User: The target is a glutaredoxin family protein from Mailhella.

Target sequence: MDATTDMPASGIPQGREQEYRDGISPCDCGIPVMYTLHTCRHCVHLKKFLEDNGVVHTLVYVDDFADPARRSLMDALRGFNPRGSFPTLVLPNGKFVVGFRESIIRELLHIES

Starting minibinder: QSELDRMLEELKKRAGNVTMKEALEAFKRIERRARELGISREEVFRLFRRHFSRAFSYAIIALVKAEQ

Computed backbone of the complex, before any changes:
Amino acid sequence: MDATTDMPASGIPQGREQEYRDGISPCDCGIPVMYTLHTCRHCVHLKKFLEDNGVVHTLVYVDDFADPARRSLMDALRGFNPRGSFPTLVLPNGKFVVGFRESIIRELLHIES
Amino acid sequence: QSELDRMLEELKKRAGNVTMKEALEAFKRIERRARELGISREEVFRLFRRHFSRAFSYAIIALVKAEQ
């Protein structure tokens, strides 16, 4: 099975549904998590967008860590976004968005235009 | 374990106000307490996944494993 051809720029990692049947459900509740870098212009714009719209979120600044921790964080990011690019916003329901895609994010978070 | 669940709930309340480094340090305190109580790391990871989203959990677990 070639899972890399089925990963869109936004969406749900579809191979995760079985984990809910194993007796320990991942929590899809909570707040959005943004994989980010301090030096990334699009990341700064996304962060400001979330703040301006009152969206509580958690930031994972990958550049706060050195290897091997940084490499491990990149591997975790690639579990959602195989390209490992920034920003990547992961929503509570497991959907993710690559880059600052304002219209998509507004729709997914139910933010008025 | 009720004590660990309380510590995890306290971390959950702070998740939107902390950096990942701060969250990692809080997790390390929880794991240290778990060891004192005889609770395995795998059980701590399982409890953690119950309280937090996949993205948050995977990030913390990745960082903890990298420090091994």

Expert: All structures and effects described here come from computation, not from experiment.

User: What does L63I do to the binder?

Expert: L63, in the fourth helix, rests against target F65 and L73. Predicted affinity is essentially unchanged, so the parent stays. Isoleucine reaches the same residues, probably because it matches leucine in size and hydrophobicity.

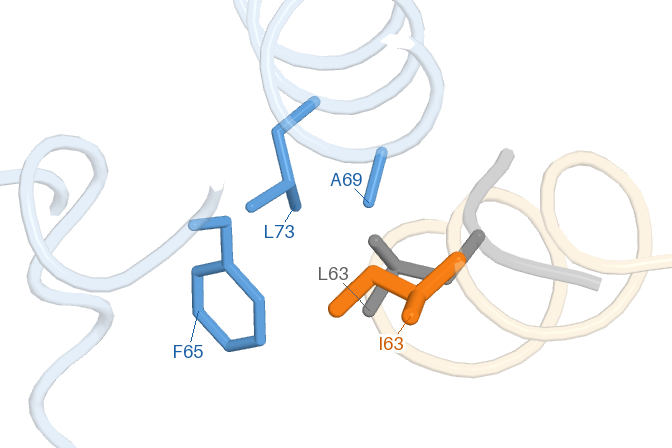
Binder L63I near target F65, A69 and L73, with the old side chain gray, the new one orange and target residues blue. Dashes in these pictures mark polar contacts in a single prediction; only those that persist from model to model count as bonds in the text.

User: What about M20H+Y58D?

Expert: Binder M20, in the second helix, lies against target V60, and binder Y58, in the fourth, against target F80. The calculation strongly disfavors the pair, and it is dropped. No reliable binding arrangement emerges. Both substitutions put more polar groups at hydrophobic contacts, but their effects cannot be separated.

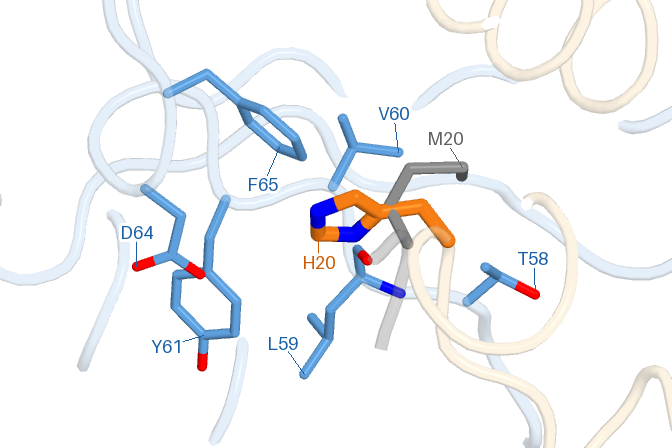
Binder M20H with target T58, L59, V60, Y61, D64 and F65.

User: And F56Y?

Expert: Binder F56, in the fourth helix, contacts target T58. This design is predicted to bind more tightly and becomes the parent. Tyrosine keeps that contact and also meets target V33. Its hydroxyl forms no evident hydrogen bond, so the gain may come from fuller packing.

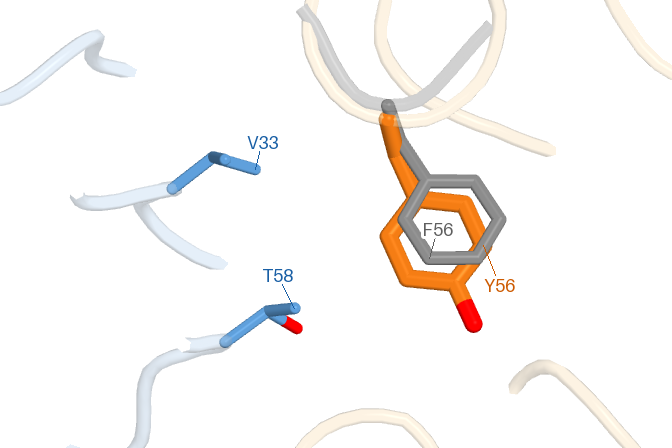
Binder F56Y beside target V33 and T58.

User: How does A59L fare?

Expert: Binder A59, on the same helix, only grazes target Y35, V60 and L73. Predicted affinity falls sharply, and the parent is retained. Leucine contacts target V33 and V60, but the binder shifts. Its R54 gains a backbone hydrogen bond with target P92, while its A15 and K21 lose their bonds to target T58 and D64. Leucine seems too bulky for this space.

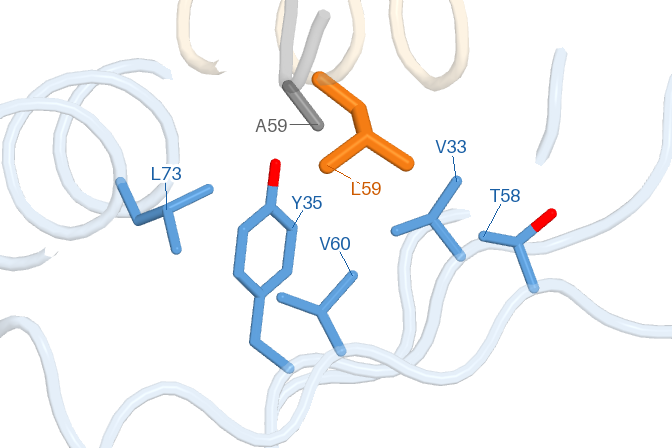
Binder A59L among target V33, Y35, T58, V60 and L73.

User: What happens with A55E?

Expert: Binder A55, also in the fourth helix, nestles against target V33, F80 and V90. The modelled interface deteriorates severely, so the substitution is discarded. The binder has no dependable placement, plausibly because a larger, charged side chain cannot be buried among these hydrophobic residues.

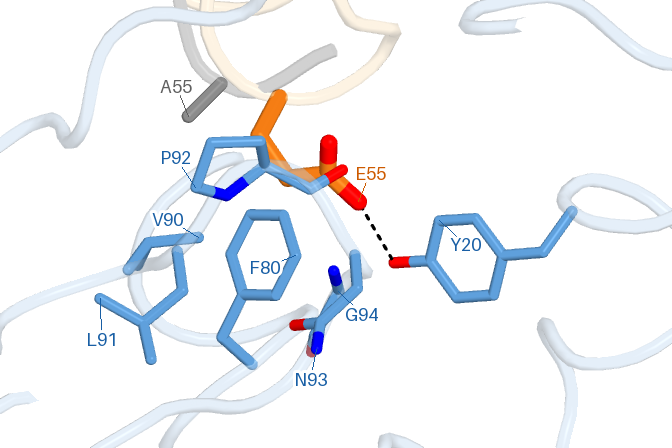
Binder A55E with target Y20, F80, V90, L91, P92, N93 and G94.

User: What is the effect of K21P?

Expert: Binder K21, in the second helix, touches target D64 and F65 and hydrogen-bonds to the D64 backbone. The design is predicted to bind more weakly and is set aside. Proline keeps only the F65 contact. The cause could be the lost bond or proline's constraint on the helix backbone.

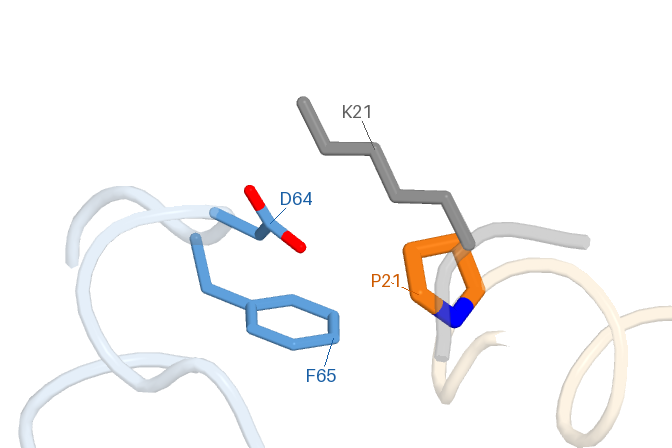
Binder K21P next to target D64 and F65.

User: And K21Q?

Expert: This replaces the same lysine against target D64 and F65. The calculation shows no clear preference, so lysine stays. Glutamine also keeps only the F65 contact, which suggests that the D64 bond is dispensable and that proline's penalty comes from its rigid ring.

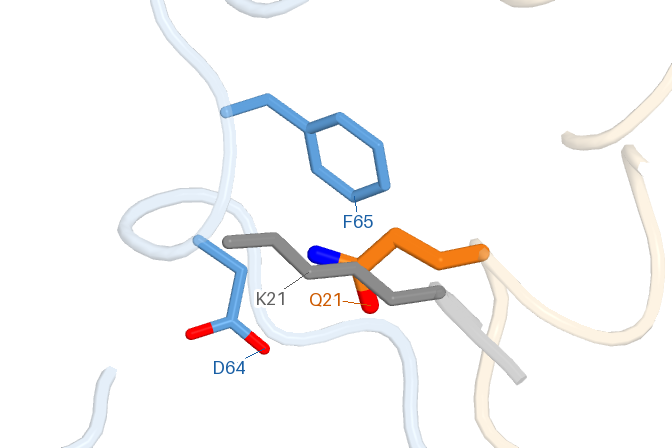
Binder K21Q next to target D64 and F65.

User: What does A59S do?

Expert: Binder A59 is the alanine in light contact with target Y35, V60 and L73. Predicted affinity rises, making this the parent. Serine hydrogen-bonds to target Y35, and binder A55 now packs against that tyrosine and bonds to it through its backbone. Binder L63 picks up target A69, although binder A62 loses a backbone bond to target S72. A small hydroxyl apparently finds a partner without the crowding leucine causes.

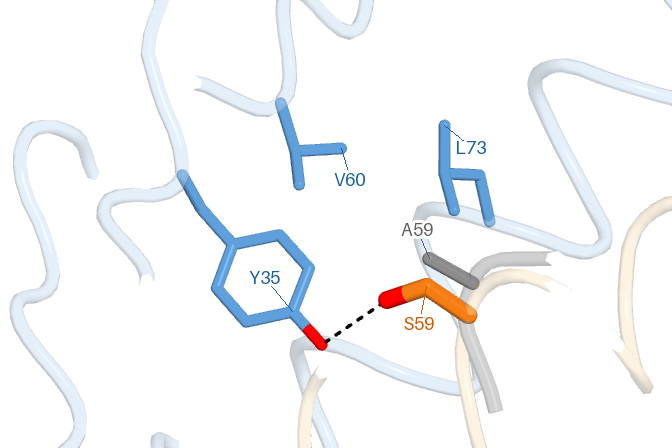
Binder A59S near target Y35, V60 and L73.

User: How about L63V?

Expert: In this parent, binder L63 sits against target F65, A69 and L73. Valine is strongly disfavored by the calculation and is not kept. It retains F65 and L73 but misses A69. Binder L24 gains target F65, while binder R49, R54 and Y56 lose contacts with target C27, P26 and V33, respectively. The smaller side chain may underfill the site and alter how the binder sits.

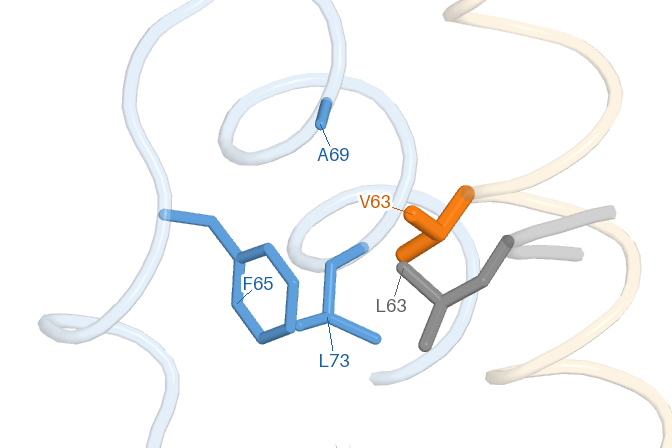
Binder L63V with target F65, A69 and L73.

User: What comes of R14K?

Expert: Binder R14, in the first helix, has no lasting contact with the target. Predicted affinity holds level, and the parent stands. Lysine makes no stable contact either and preserves the charge.

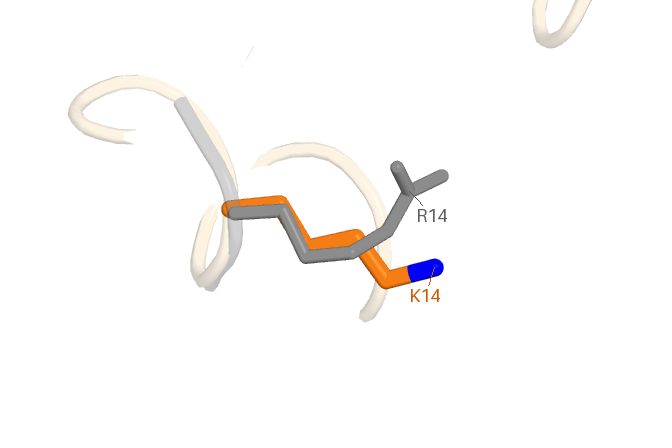
Binder R14K, with no target residue close enough to draw.

User: And Q1S+L4I?

Expert: Binder Q1, at the chain's start, and L4, in the first helix, both lie away from the target. The modelled interface is about as good as before, so neither is adopted. The new residues likewise stay out of contact, which probably explains the indifference.

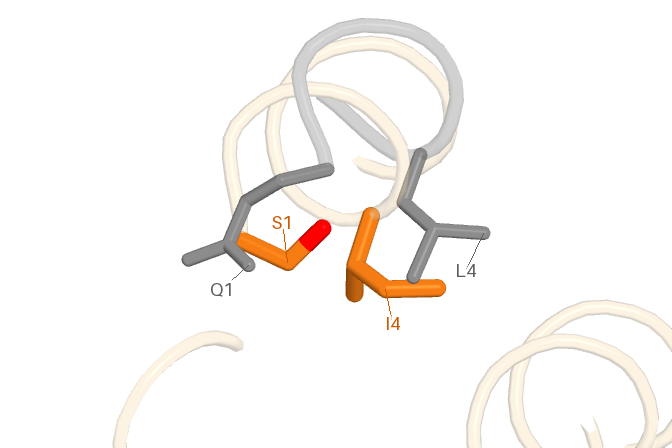
Binder Q1S+L4I, with no target residue within drawing range.

User: What does R54M change?

Expert: Binder R54, in the fourth helix, leans on target Y20, P26 and F80 and forms a salt bridge with target D28. Predicted affinity hardly moves, and arginine remains. Methionine gives up the salt bridge, keeps the packing and adds target G11, I12 and P13, with binder Y58 also reaching P13. The added packing may offset the lost charge pair.

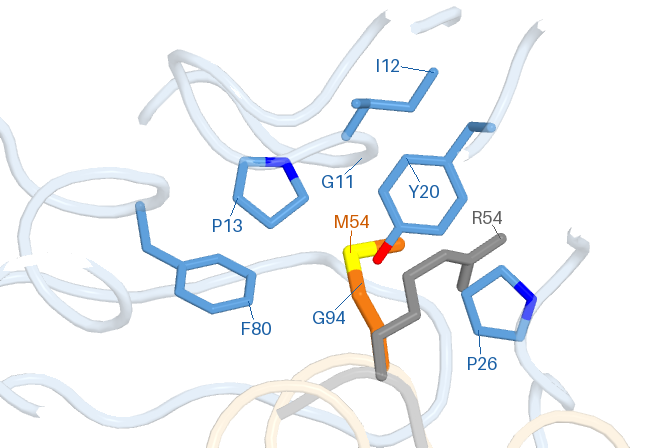
Binder R54M with target G11, I12, P13, Y20, P26, F80 and G94.

User: How does A15D+Y58V do?

Expert: Binder A15, in the first helix, hydrogen-bonds through its backbone to target T58. Binder Y58 now just brushes target R16, E19 and A76. The modelled interface deteriorates, and the parent is unchanged. Aspartate contacts target I31 and bonds to T58, and valine meets target A76, but binder R54 and Y56 lose target P26 and V33. A charge beside I31 or a β-branched residue in the helix could be responsible; the pair does not tell us which.

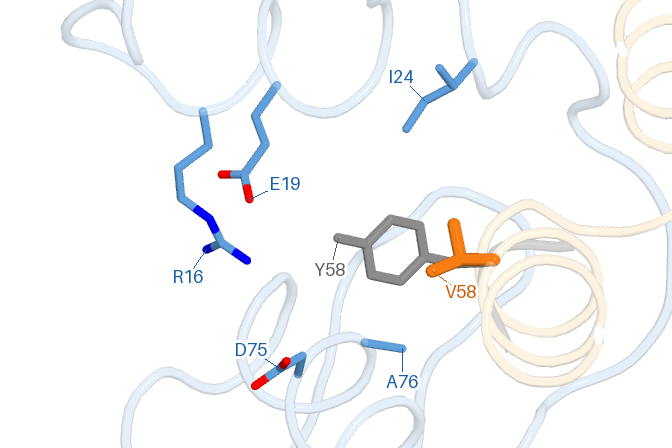
Binder Y58V near target R16, E19, I24, D75 and A76.

User: What about L63F?

Expert: The leucine again starts against target F65, A69 and L73. This design is predicted to bind much more weakly, so leucine stays. No convincing complex forms in the model. The ring probably overfills a site that tolerates isoleucine and seems too roomy for valine.

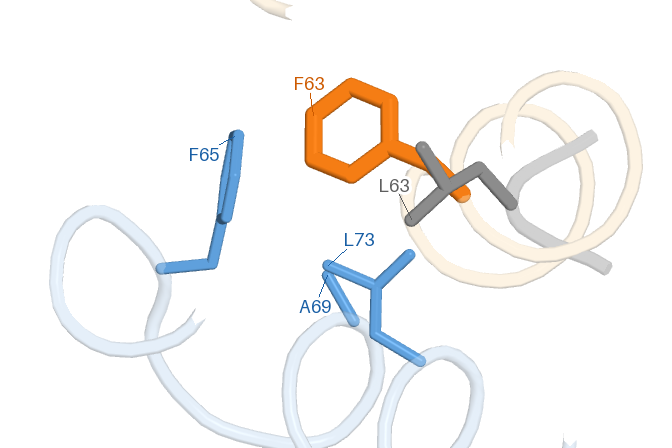
Binder L63F among target F65, A69 and L73.

User: And A15L+R50Q?

Expert: Binder A15 has its backbone bond to target T58, and binder R50, in the third helix, skims target C27. The calculation rates the pair about level with the parent, which is kept. Leucine preserves the bond and adds target I31, while glutamine has no persistent contact. Binder R49 and R54 lose target C27 and P26, so gains and losses may cancel.

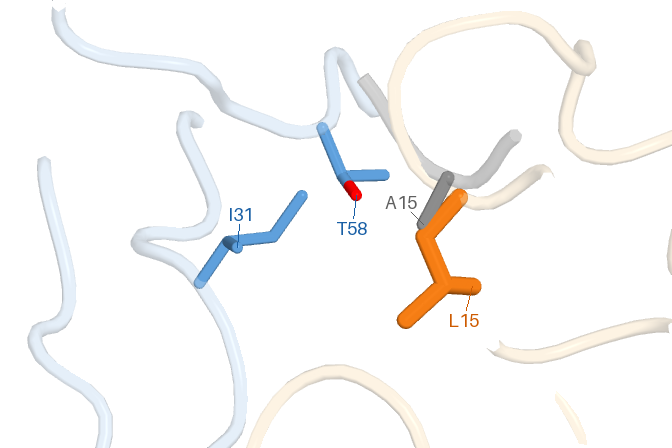
Binder A15L beside target I31 and T58.

User: What happens with F52M+Y58N?

Expert: Binder F52, in the loop before the fourth helix, is marginally in touch with target C27, as binder Y58 is with target R16, E19 and A76. The pair is favored by the calculation and becomes the parent. Methionine still only grazes C27, and asparagine lightly touches target A76 and F80. These faint contacts do not explain the gain, and neither substitution can be credited alone.

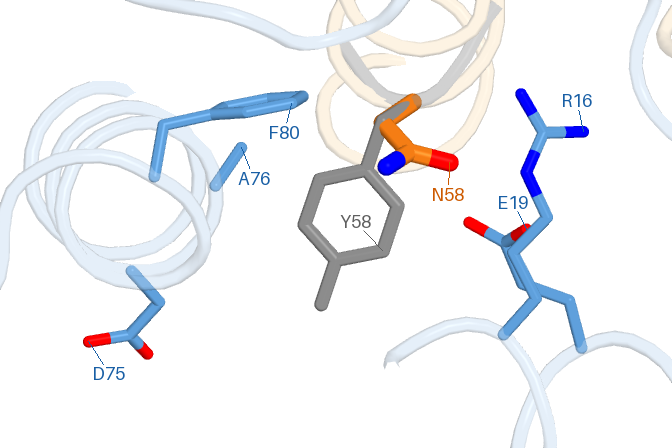
Binder Y58N with target R16, E19, D75, A76 and F80.

User: Which design is best overall?

Expert: The one carrying F52M+F56Y+Y58N+A59S, which has a confidently modelled interface and is predicted to bind far more tightly than the starting design.

Its sequence: QSELDRMLEELKKRAGNVTMKEALEAFKRIERRARELGISREEVFRLFRRHMSRAYSNSIIALVKAEQ

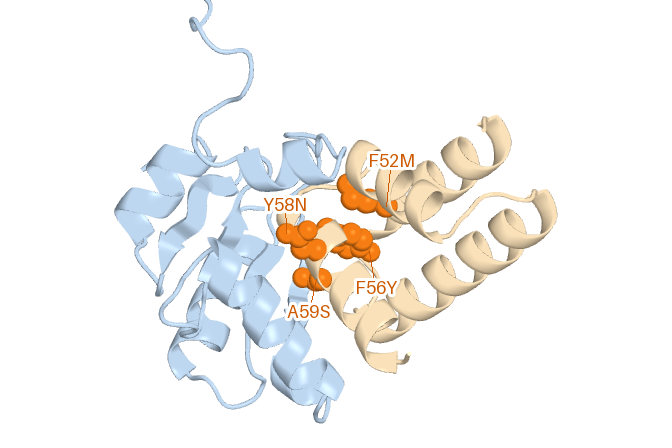
The whole final complex, with the target pale blue, the binder pale orange and side chains that differ from the start as orange spheres.

User: What does this target want from a binder?

Expert: The predictions favor a closely fitted fourth helix. On the binder, they favor alanine at 55 against target V33, Y35, F80 and V90, tyrosine at 56 against target T58, and serine at 59 bonding to target Y35. Binder position 63 suits leucine against target F65 and L73, with isoleucine comparable in the starting design.

Binder A62 and A66 extend the contact to target S72 and A69, though neither is varied. Binder M20 covers target V60 and F65, and the backbone at binder 15 bonds to target T58. Binder 21 tolerates lysine or glutamine, and 54 arginine or methionine. M52 and N58 are favored together.

The calculations argue against glutamate at binder 55, leucine at 59, valine or phenylalanine at 63, proline at 21, and the pairs M20H+Y58D and A15D+Y58V. Extra contacts alone do not guarantee higher predicted affinity; the side chain's size and polarity also need to suit its site.